Edits to a minibinder against EutM

The target was the bacterial putative ethanolamine utilization protein EutM.

Target sequence: MKENKMAIKNAIGILETKGFAPLVLGADTAVKAANVDVVEWRQVGSGYVSFVIEGDVAAVRAAIDAATDAASRIGEVISQLVIPRPVDELDESFNRKSK

Starting binder sequence: SDESAKELAKEYKISEKERETLRELPKKYDLSPKSRIAIRSILDIAELYEDVDDPEVVVKLIFELLRYIFSN

The two are predicted to dock like this:
């Protein structure tokens, strides 16, 4: 069933905000700014929420930068992170189909 | 801790200020259909479970809906 392509690890981006409003605006902005997919949503501590995007490194960087700018206009961005080549354990935790 | 100490027995609750901000987002931004559905779902869950003593369940439900919305 799988495509017979080389296993290529995508970059991931993570944006963490205080509350859901800046998070949703950030995610909306991210997927419009570049060819990325939102692959996870999770809580990081009390009141801090995050999303994870996936795509090539240039797309993820562009998306996170745009999302940070948009989210910060309406709320607090706690952190942002881009991981260009995540380790295999991280890929398993995101339940990626290629592996 | 601080004023959140009164909410420690409930852990996390979507505040009235956050709900107001969520209501205003679709009015100020041209959000995607998925993002508009996400906002409505968050607001509906926050209202439906306003009196629930276990706010961790509320947050987990919101994340499951966000995963569903953005997967489709």
């Amino acid at each position: 069933m799988k495509e017979n392509k080389m296993a290529i690890k995508n970059a991931i981006g993570i944006l963490e905000t205080k509350g859901f409003a800046p998070l949703v605006l950030g995610a909306d902005t991210a997927v419009k700014a570049a060819n990325v997919d939102v692959v996870e949503w999770r809580q990081v501590g009390s009141g801090y929420v995050s999303f994870v995007i996936e795509g090539d490194v240039a797309a993820v960087r562009a998306a996170i930068d745009a999302a940070t700018d948009a989210a910060s206009r309406i709320g607090e961005v706690i952190s942002q992170l881009v991981i260009p080549r995540p380790v295999d354990e991280l890929d398993e935790s995101f339940n990626r189909k290629s592996k | 801790s601080d004023e959140s100490a009164k909410e420690l027995a409930k852990e996390y609750k979507i505040s009235e200020k956050e709900r107001e901000t969520l209501r205003e987002l679709p009015k100020k931004y041209d959000l995607s259909p998925k993002s508009r559905i996400a906002i409505r779902s968050i607001l509906d869950i926050a209202e439906l479970y306003e009196d629930v003593d276990d706010p961790e369940v509320v947050v987990k439900l919101i994340f499951e809906l966000l995963r569903y919305i953005f997967s489709n």

All structures and binding outcomes described here were computed, not measured.

Binder mutant Glu11Lys/Val59Gln was disfavored by the calculation relative to the starting design, which remained the current lead. Lys11, in the first helix, only grazed target Ser46, as Glu11 had. Gln59, in the fourth helix, kept the contact with target Gln43 and added a hydrogen bond to it, so the contacts did not explain the decline.

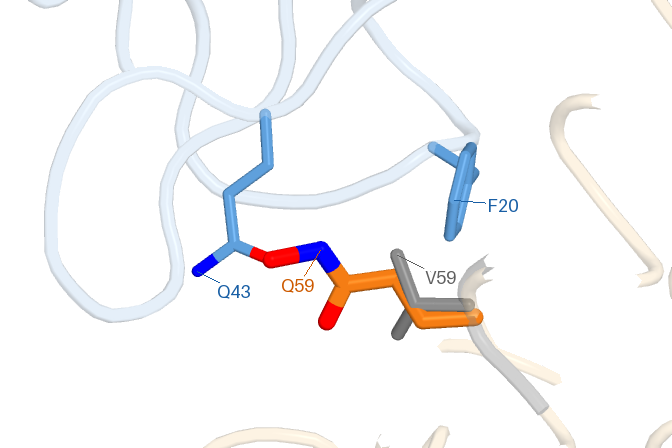
Val59Gln with target Phe20 and Gln43; in the close-ups, the old side chain is gray, the new one orange and target residues blue. Only one of the repeated predictions is pictured each time, with dashes for its possible hydrogen bonds; the description keeps to bonds found in a majority of the models.

Computed binding went down with Ile62Leu/Phe70Lys, both in the fourth helix. Leu62 still met target Phe20, and Lys70 retained target Val38 and Trp41, but binder Val59 lost target Gln43. A charged, flexible lysine may have covered this nonpolar surface less well than an aromatic ring.

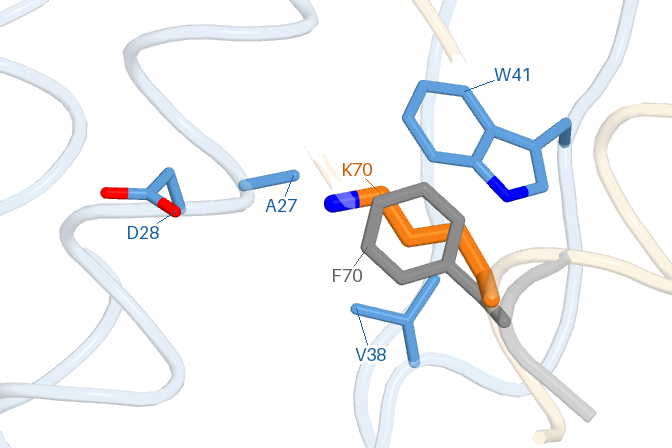
Phe70Lys with target Ala27, Asp28, Val38 and Trp41.

Asp2Ser/Ile14Val was predicted to be tolerated, with little change, and was not carried forward. Binder position 2 had no steady target contact either way. In the loop after the first helix, valine rested against target Phe20 as isoleucine had, suggesting that either branched side chain could serve.

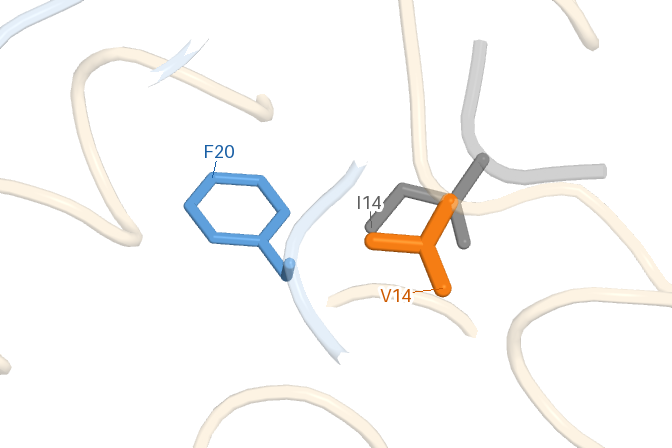
Ile14Val with target Phe20.

The predicted effect of Ile42Lys/Phe63Met was strongly negative. The mutant could not be placed reliably on the target. In the current lead, Ile42 of the third helix and Phe63 of the fourth both lay against target Phe20, with Phe63 also reaching target Trp41, Arg42, Gln43 and Val49. Bringing a charge into this largely nonpolar cluster while removing a ring may have disrupted it.

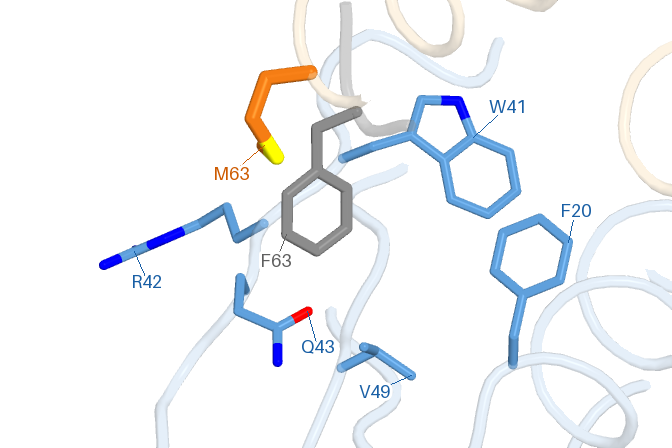
Phe63Met with target Phe20, Trp41, Arg42, Gln43 and Val49.

Ser32His/Ser35Asn was expected to hurt greatly. Binder Ser32, in the loop before the third helix, and Ser35, within that helix, had both hydrogen-bonded to target Asp28. Small hydroxyl groups suit a close approach to a carboxylate, and the larger replacements may not have fitted, although the modelled complex was too uncertain to show this.

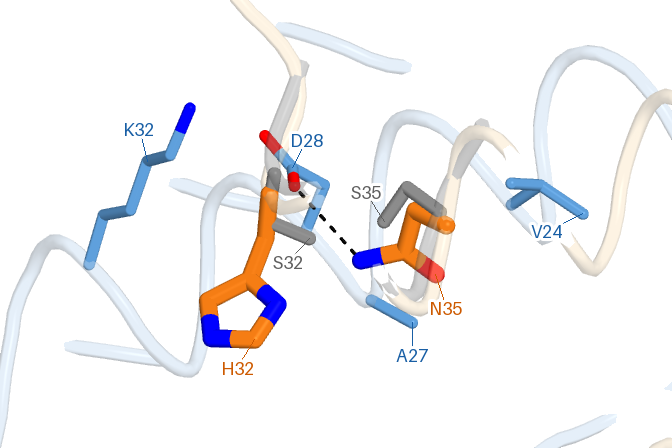
Ser35Asn and Ser32His with target Val24, Ala27, Asp28 and Lys32.

With Glu11Val/Leu31Glu/Val59Ile, computed binding fell sharply. Loop residue Leu31 had leaned against target Asp28, whereas Glu31 only brushed target Leu25, Asp28 and Lys32. Binder Ser32 lost its backbone hydrogen bond to target Asp28, and binder Ile39 left target Val24. Val11 had no steady contact, Ile59 moved from target Gln43 to Phe20, and binder Phe70 gained target Ala27. Repulsion between the new glutamate and the target aspartate may have contributed.

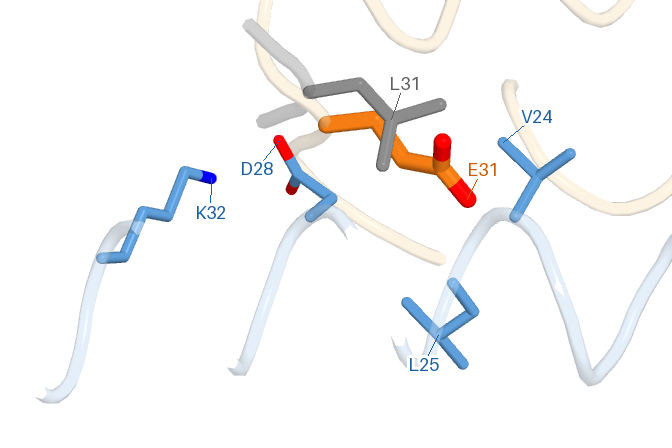
Leu31Glu with target Val24, Leu25, Asp28 and Lys32.

The calculation disfavored Tyr12Ser/Ile39Met/Leu66Ile. Tyr12 of the first helix had covered target Gly47, but the short serine scarcely reached target Ser46 and Gly47. Met39 kept target Val24 and added target Leu25, which binder Leu25 no longer touched, while Ile66 retained target Phe20 and Trp41. Removing a broad ring from the target's glycine-rich loop was one plausible cost.

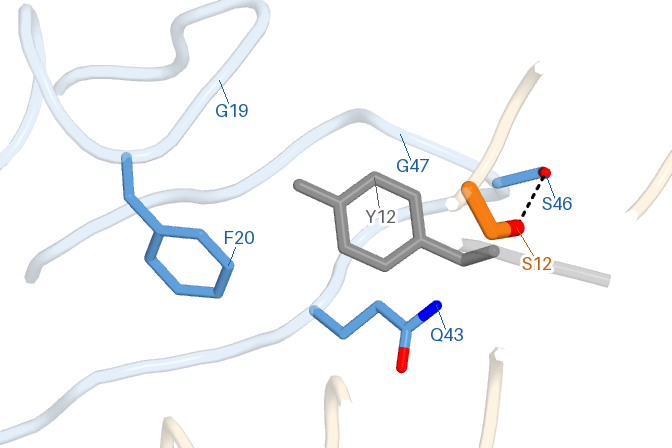
Tyr12Ser with target Gly19, Phe20, Gln43, Ser46 and Gly47.

Ile62Val/Phe63Tyr was predicted to be very damaging. Val62 stayed on target Phe20. Tyr63 kept target Trp41 and Arg42 and hydrogen-bonded to the latter's backbone, but gave up target Phe20, Gln43 and Val49. Target Ile74 also exchanged binder Tyr29 for Thr21. The added hydroxyl may have drawn the ring away from nonpolar contacts worth more than the new bond.

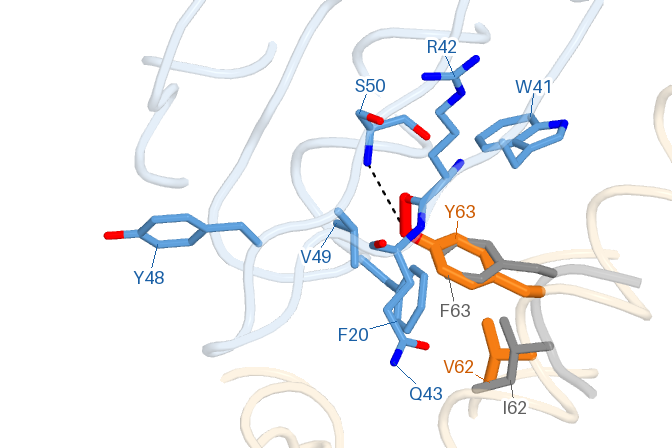
Phe63Tyr and Ile62Val with target Phe20, Trp41, Arg42, Gln43, Tyr48, Val49 and Ser50.

Lys60Glu/Phe63Leu/Arg67Lys was favored by the calculation and became the current lead. Along the fourth helix, Glu60 hydrogen-bonded to target Gln43, where Lys60 had made no steady contact. Leu63 kept the phenylalanine's partners except target Val49, and binder Val59 gained target Phe20. Lys67 only skimmed target Trp41, giving up the arginine's bond to that backbone and its salt bridge with target Glu40. The new polar contact and a closer fit around target Phe20 may have outweighed these losses, but no edit was tested alone.

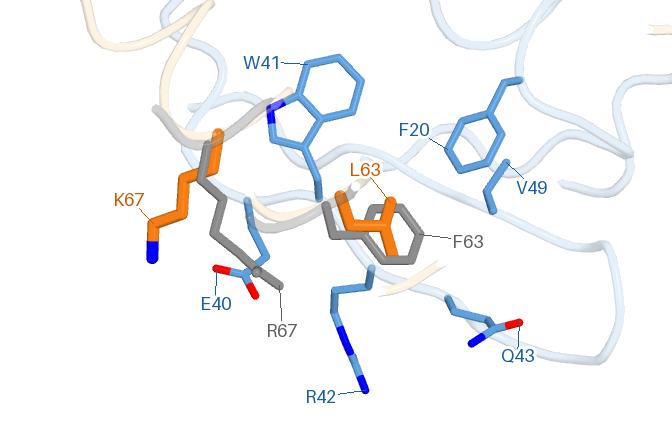
Phe63Leu and Arg67Lys with target Phe20, Glu40, Trp41, Arg42, Gln43 and Val49.

For Leu22Tyr/Ser32Ala/Leu63Gln, the predicted effect was strongly negative, and no dependable bound structure emerged. The edits put a bulky ring where Leu22 of the second helix had met target Ala21, removed a hydroxyl beside target Asp28, and placed an amide by target Phe20 and Trp41. Any of these could have unsettled the interface.

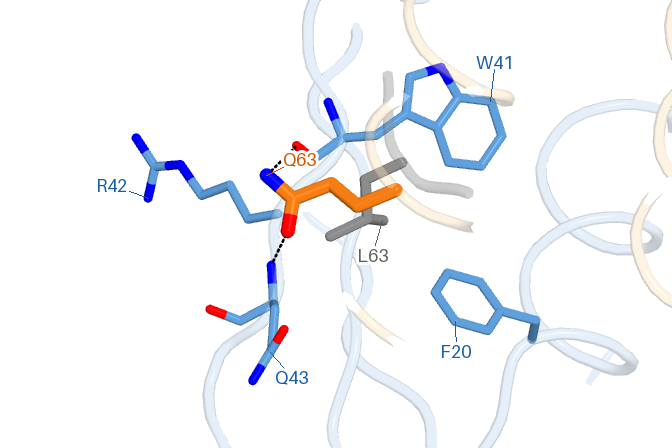
Leu63Gln with target Phe20, Trp41, Arg42 and Gln43.

Glu11Tyr/Ser32Asn/Ile62Tyr lowered computed binding substantially. Tyr11 gained target Gly47, Asn32 preserved the serine's hydrogen bonding to target Asp28, and Tyr62 still touched target Phe20. The contacts offered no explanation, though the larger side chains at binder positions 32 and 62 might have caused crowding.

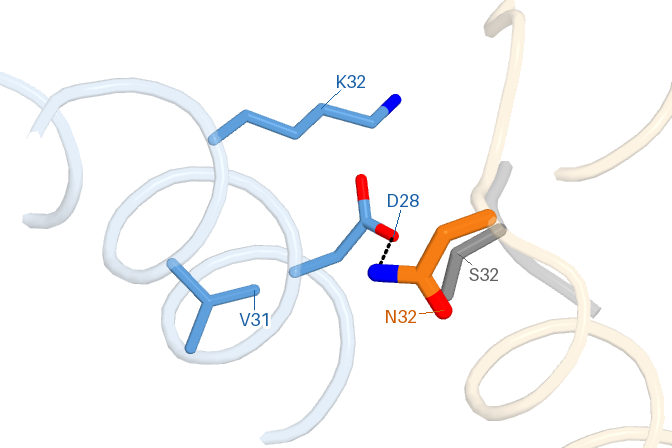
Ser32Asn with target Asp28, Val31 and Lys32.

Asp30Ser/Leu63Val/Phe70Arg was heavily disfavored by the calculation. Ser30 kept the backbone hydrogen bond to target Lys32, and Val63 kept the leucine's partners. Arg70 left target Ala27 and stretched along target Val38 to Trp41, bonding to the backbone of Val39. Binder Lys67 settled against target Trp41, and binder Glu60 now bonded to target Gln43 through a backbone hydrogen bond instead. Despite the added contacts, a shorter side chain at 63 and a charged one at 70 may have covered the aromatic patch poorly.

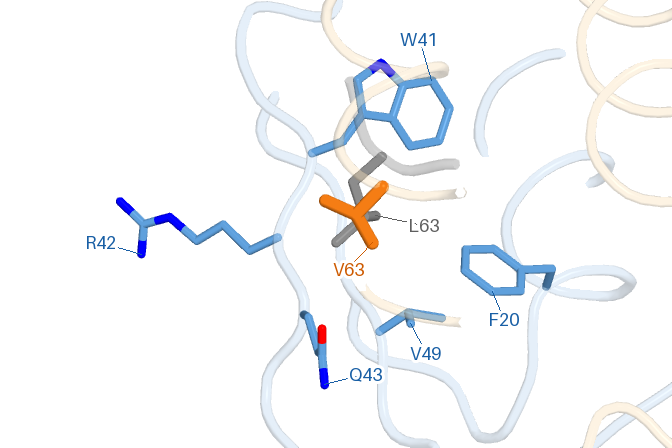
Leu63Val with target Phe20, Trp41, Arg42, Gln43 and Val49.

Glu18Gln/Leu22Val/Ala38Lys was expected to hurt severely, and its position on the target was uncertain. In the second helix, Glu18 had touched target Gly19 and hydrogen-bonded to the backbone of target Phe20 and Ala21, while Leu22 had covered that alanine. Ala38 of the third helix had been just within reach of target Val24. A carboxylate suits exposed backbone amides at the start of a helix, so neutralizing it may have mattered, as may the shortened leucine or the long lysine.

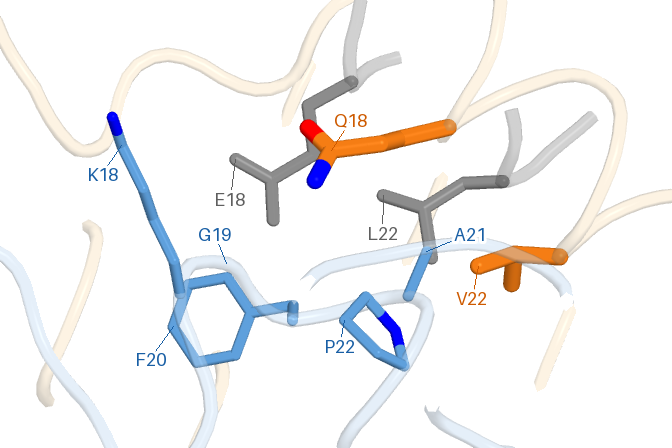
Glu18Gln and Leu22Val with target Lys18, Gly19, Phe20, Ala21 and Pro22.

Computed binding went up with Glu56Ile/Val57Gly, which became the current lead. Both positions lay early in the fourth helix. Ile56 only grazed target Gln43, like the glutamate before it, and position 57 had no steady target contact in either form. The contacts did not account for the gain.

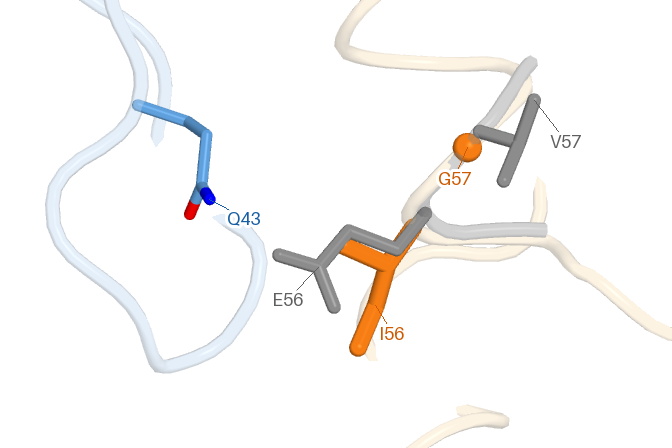
Glu56Ile and Val57Gly with target Gln43.

Glu18Asn/Ile42Val had a negative predicted effect. Asn18 still touched target Gly19, but its hydrogen bond moved from the backbone of target Phe20 to that of Ala21. Val42 remained against target Phe20. New contacts of binder Tyr12, Leu22 and Ile56 with target Lys18, Phe20 and Gln43, respectively, did not compensate. As with glutamine, a neutral amide may have been a poorer backbone partner than glutamate, although neither was tested alone.

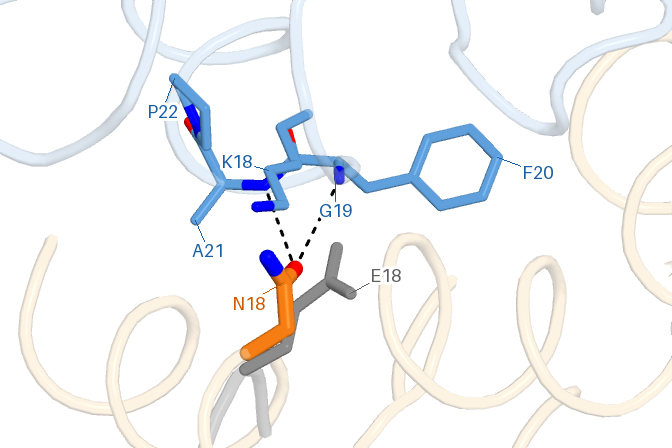
Glu18Asn with target Lys18, Gly19, Phe20, Ala21 and Pro22.

The mutant Glu11Asp/Leu63Phe was predicted to be damaging. Asp11 lost the glutamate's faint contact with target Ser46 and Gly47, while the restored Phe63 regained target Val49 and kept the leucine's partners. Together with the earlier gain that included Phe63Leu, this suggested that leucine fitted better despite its shorter reach, but the aspartate could also have been responsible.

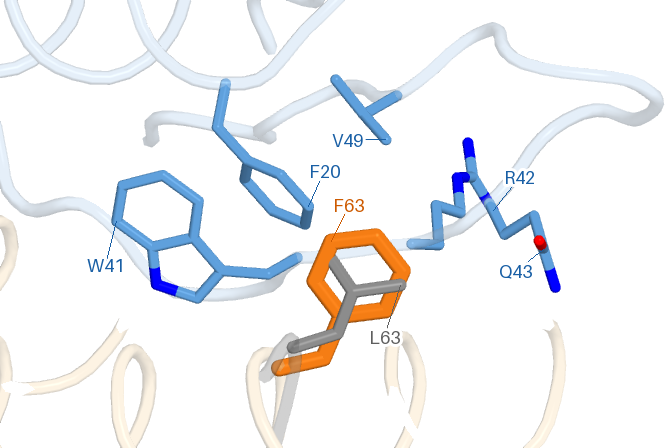
Leu63Phe with target Phe20, Trp41, Arg42, Gln43 and Val49.

Glu11Lys/Glu64Arg was predicted to be advantageous and became the current lead. Lys11 lay against target Gly47, which the glutamate had only brushed, and binder Leu8 gained target Gly45. Position 64, in the fourth helix, had no steady target contact before or after. The first helix may have settled more closely on the target loop. Because Glu11Lys had been disfavored alongside Val59Gln, any benefit from it appeared to depend on the rest of the binder.

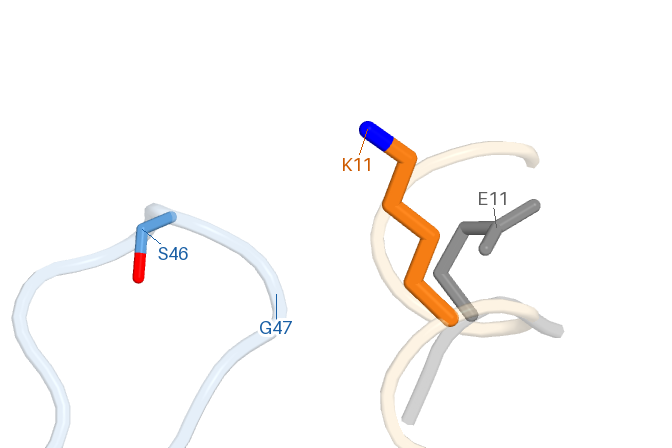
Glu11Lys with target Ser46 and Gly47.

Computed binding declined with Leu8Phe/Ile14Val. Phe8 lost the leucine's contact with target Gly45, and binder Tyr12 lost its hold on target Gln43 and its hydrogen bond to the backbone of target Ser46. Val14 stayed on target Phe20, and binder Val59 gained target Gln43. Since Ile14Val had been tolerated in an earlier background, the phenylalanine was the likelier cause, perhaps by displacing the first helix.

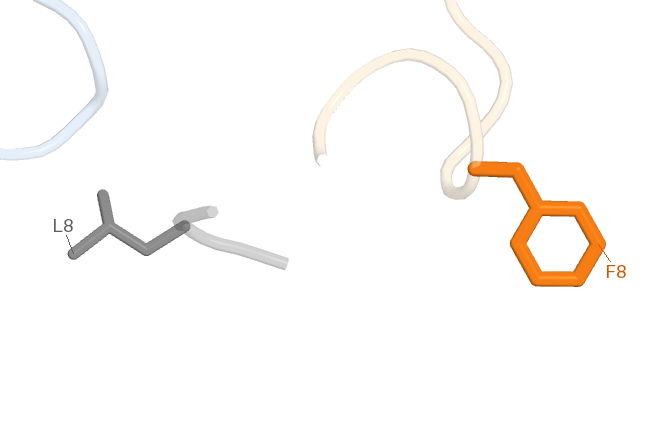
Leu8Phe, with the old binder laid onto the new pose and no target residue near enough to be drawn.

Leu31Ile/Leu63Met/Leu66Gln was strongly disfavored by the calculation. Ile31 remained against target Asp28, Met63 exchanged target Gln43 for Val49, and Gln66 kept target Trp41 but lost Phe20. Binder Leu8 and Lys11 left the target loop, and binder Tyr12 lost its hydrogen bond to target Gln43. Binder Ile56 and Val59 gained contact with that glutamine, and binder Glu18 bonded to the backbone of target Ala21. A polar amide at 66 probably suited the space between the target's aromatic rings poorly, though the methionine could also have contributed.

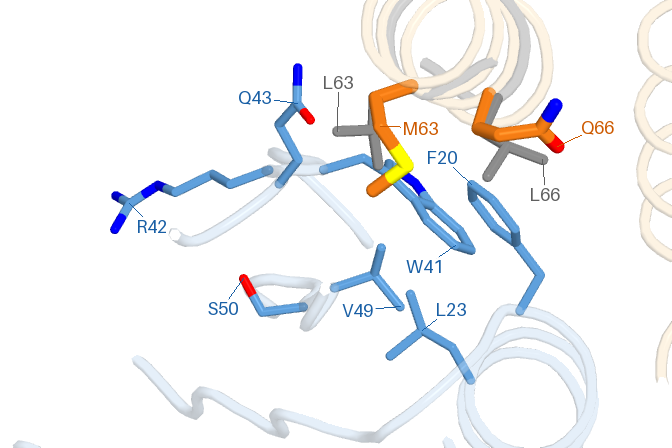
Leu63Met and Leu66Gln with target Phe20, Leu23, Trp41, Arg42, Gln43, Val49 and Ser50.

The best design overall carried Glu11Lys/Glu56Ile/Val57Gly/Lys60Glu/Phe63Leu/Glu64Arg/Arg67Lys. Its computed binding was far above that of the starting design, and its interface was predicted with confidence.

Final binder sequence: SDESAKELAKKYKISEKERETLRELPKKYDLSPKSRIAIRSILDIAELYEDVDDPIGVVELILRLLKYIFSN

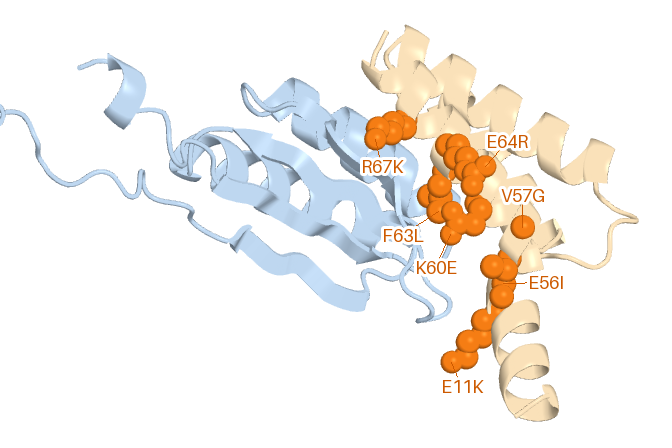
The whole final complex, with the target pale blue, the binder pale orange and side chains differing from the start as orange spheres.

The predictions favored nonpolar cover for target Phe20 and Trp41. Binder Ile14, Ile42, Val59, Ile62, Leu63 and Leu66 surrounded the phenylalanine, while Leu63, Leu66 and Phe70 covered the tryptophan, with leucine the apparent preference at 63. Binder Thr21, Leu22, Leu25, Tyr29 and Ile39 extended this cover over target Ala21, Val24, Leu25 and Ile74. Around it, the favored design placed Glu18 at the backbone of target Phe20, small serines at 32 and 35 beside target Asp28, Glu60 at target Gln43, and Lys67 in a salt bridge with target Glu40 in the final model. Binder Leu8, Lys11 and a hydrogen-bonding aromatic Tyr12 lay along the target loop from Gln43 to Tyr48.

Because edits came in groups, these preferences remained inferences. The predictions argued against charged or polar side chains at binder positions 42, 63, 66 and 70, an acid at 31, larger residues at 32 and 35, and loss of the carboxylate at 18 or the ring at 12. They favored keeping the nonpolar patch well covered over adding hydrogen bonds at its expense.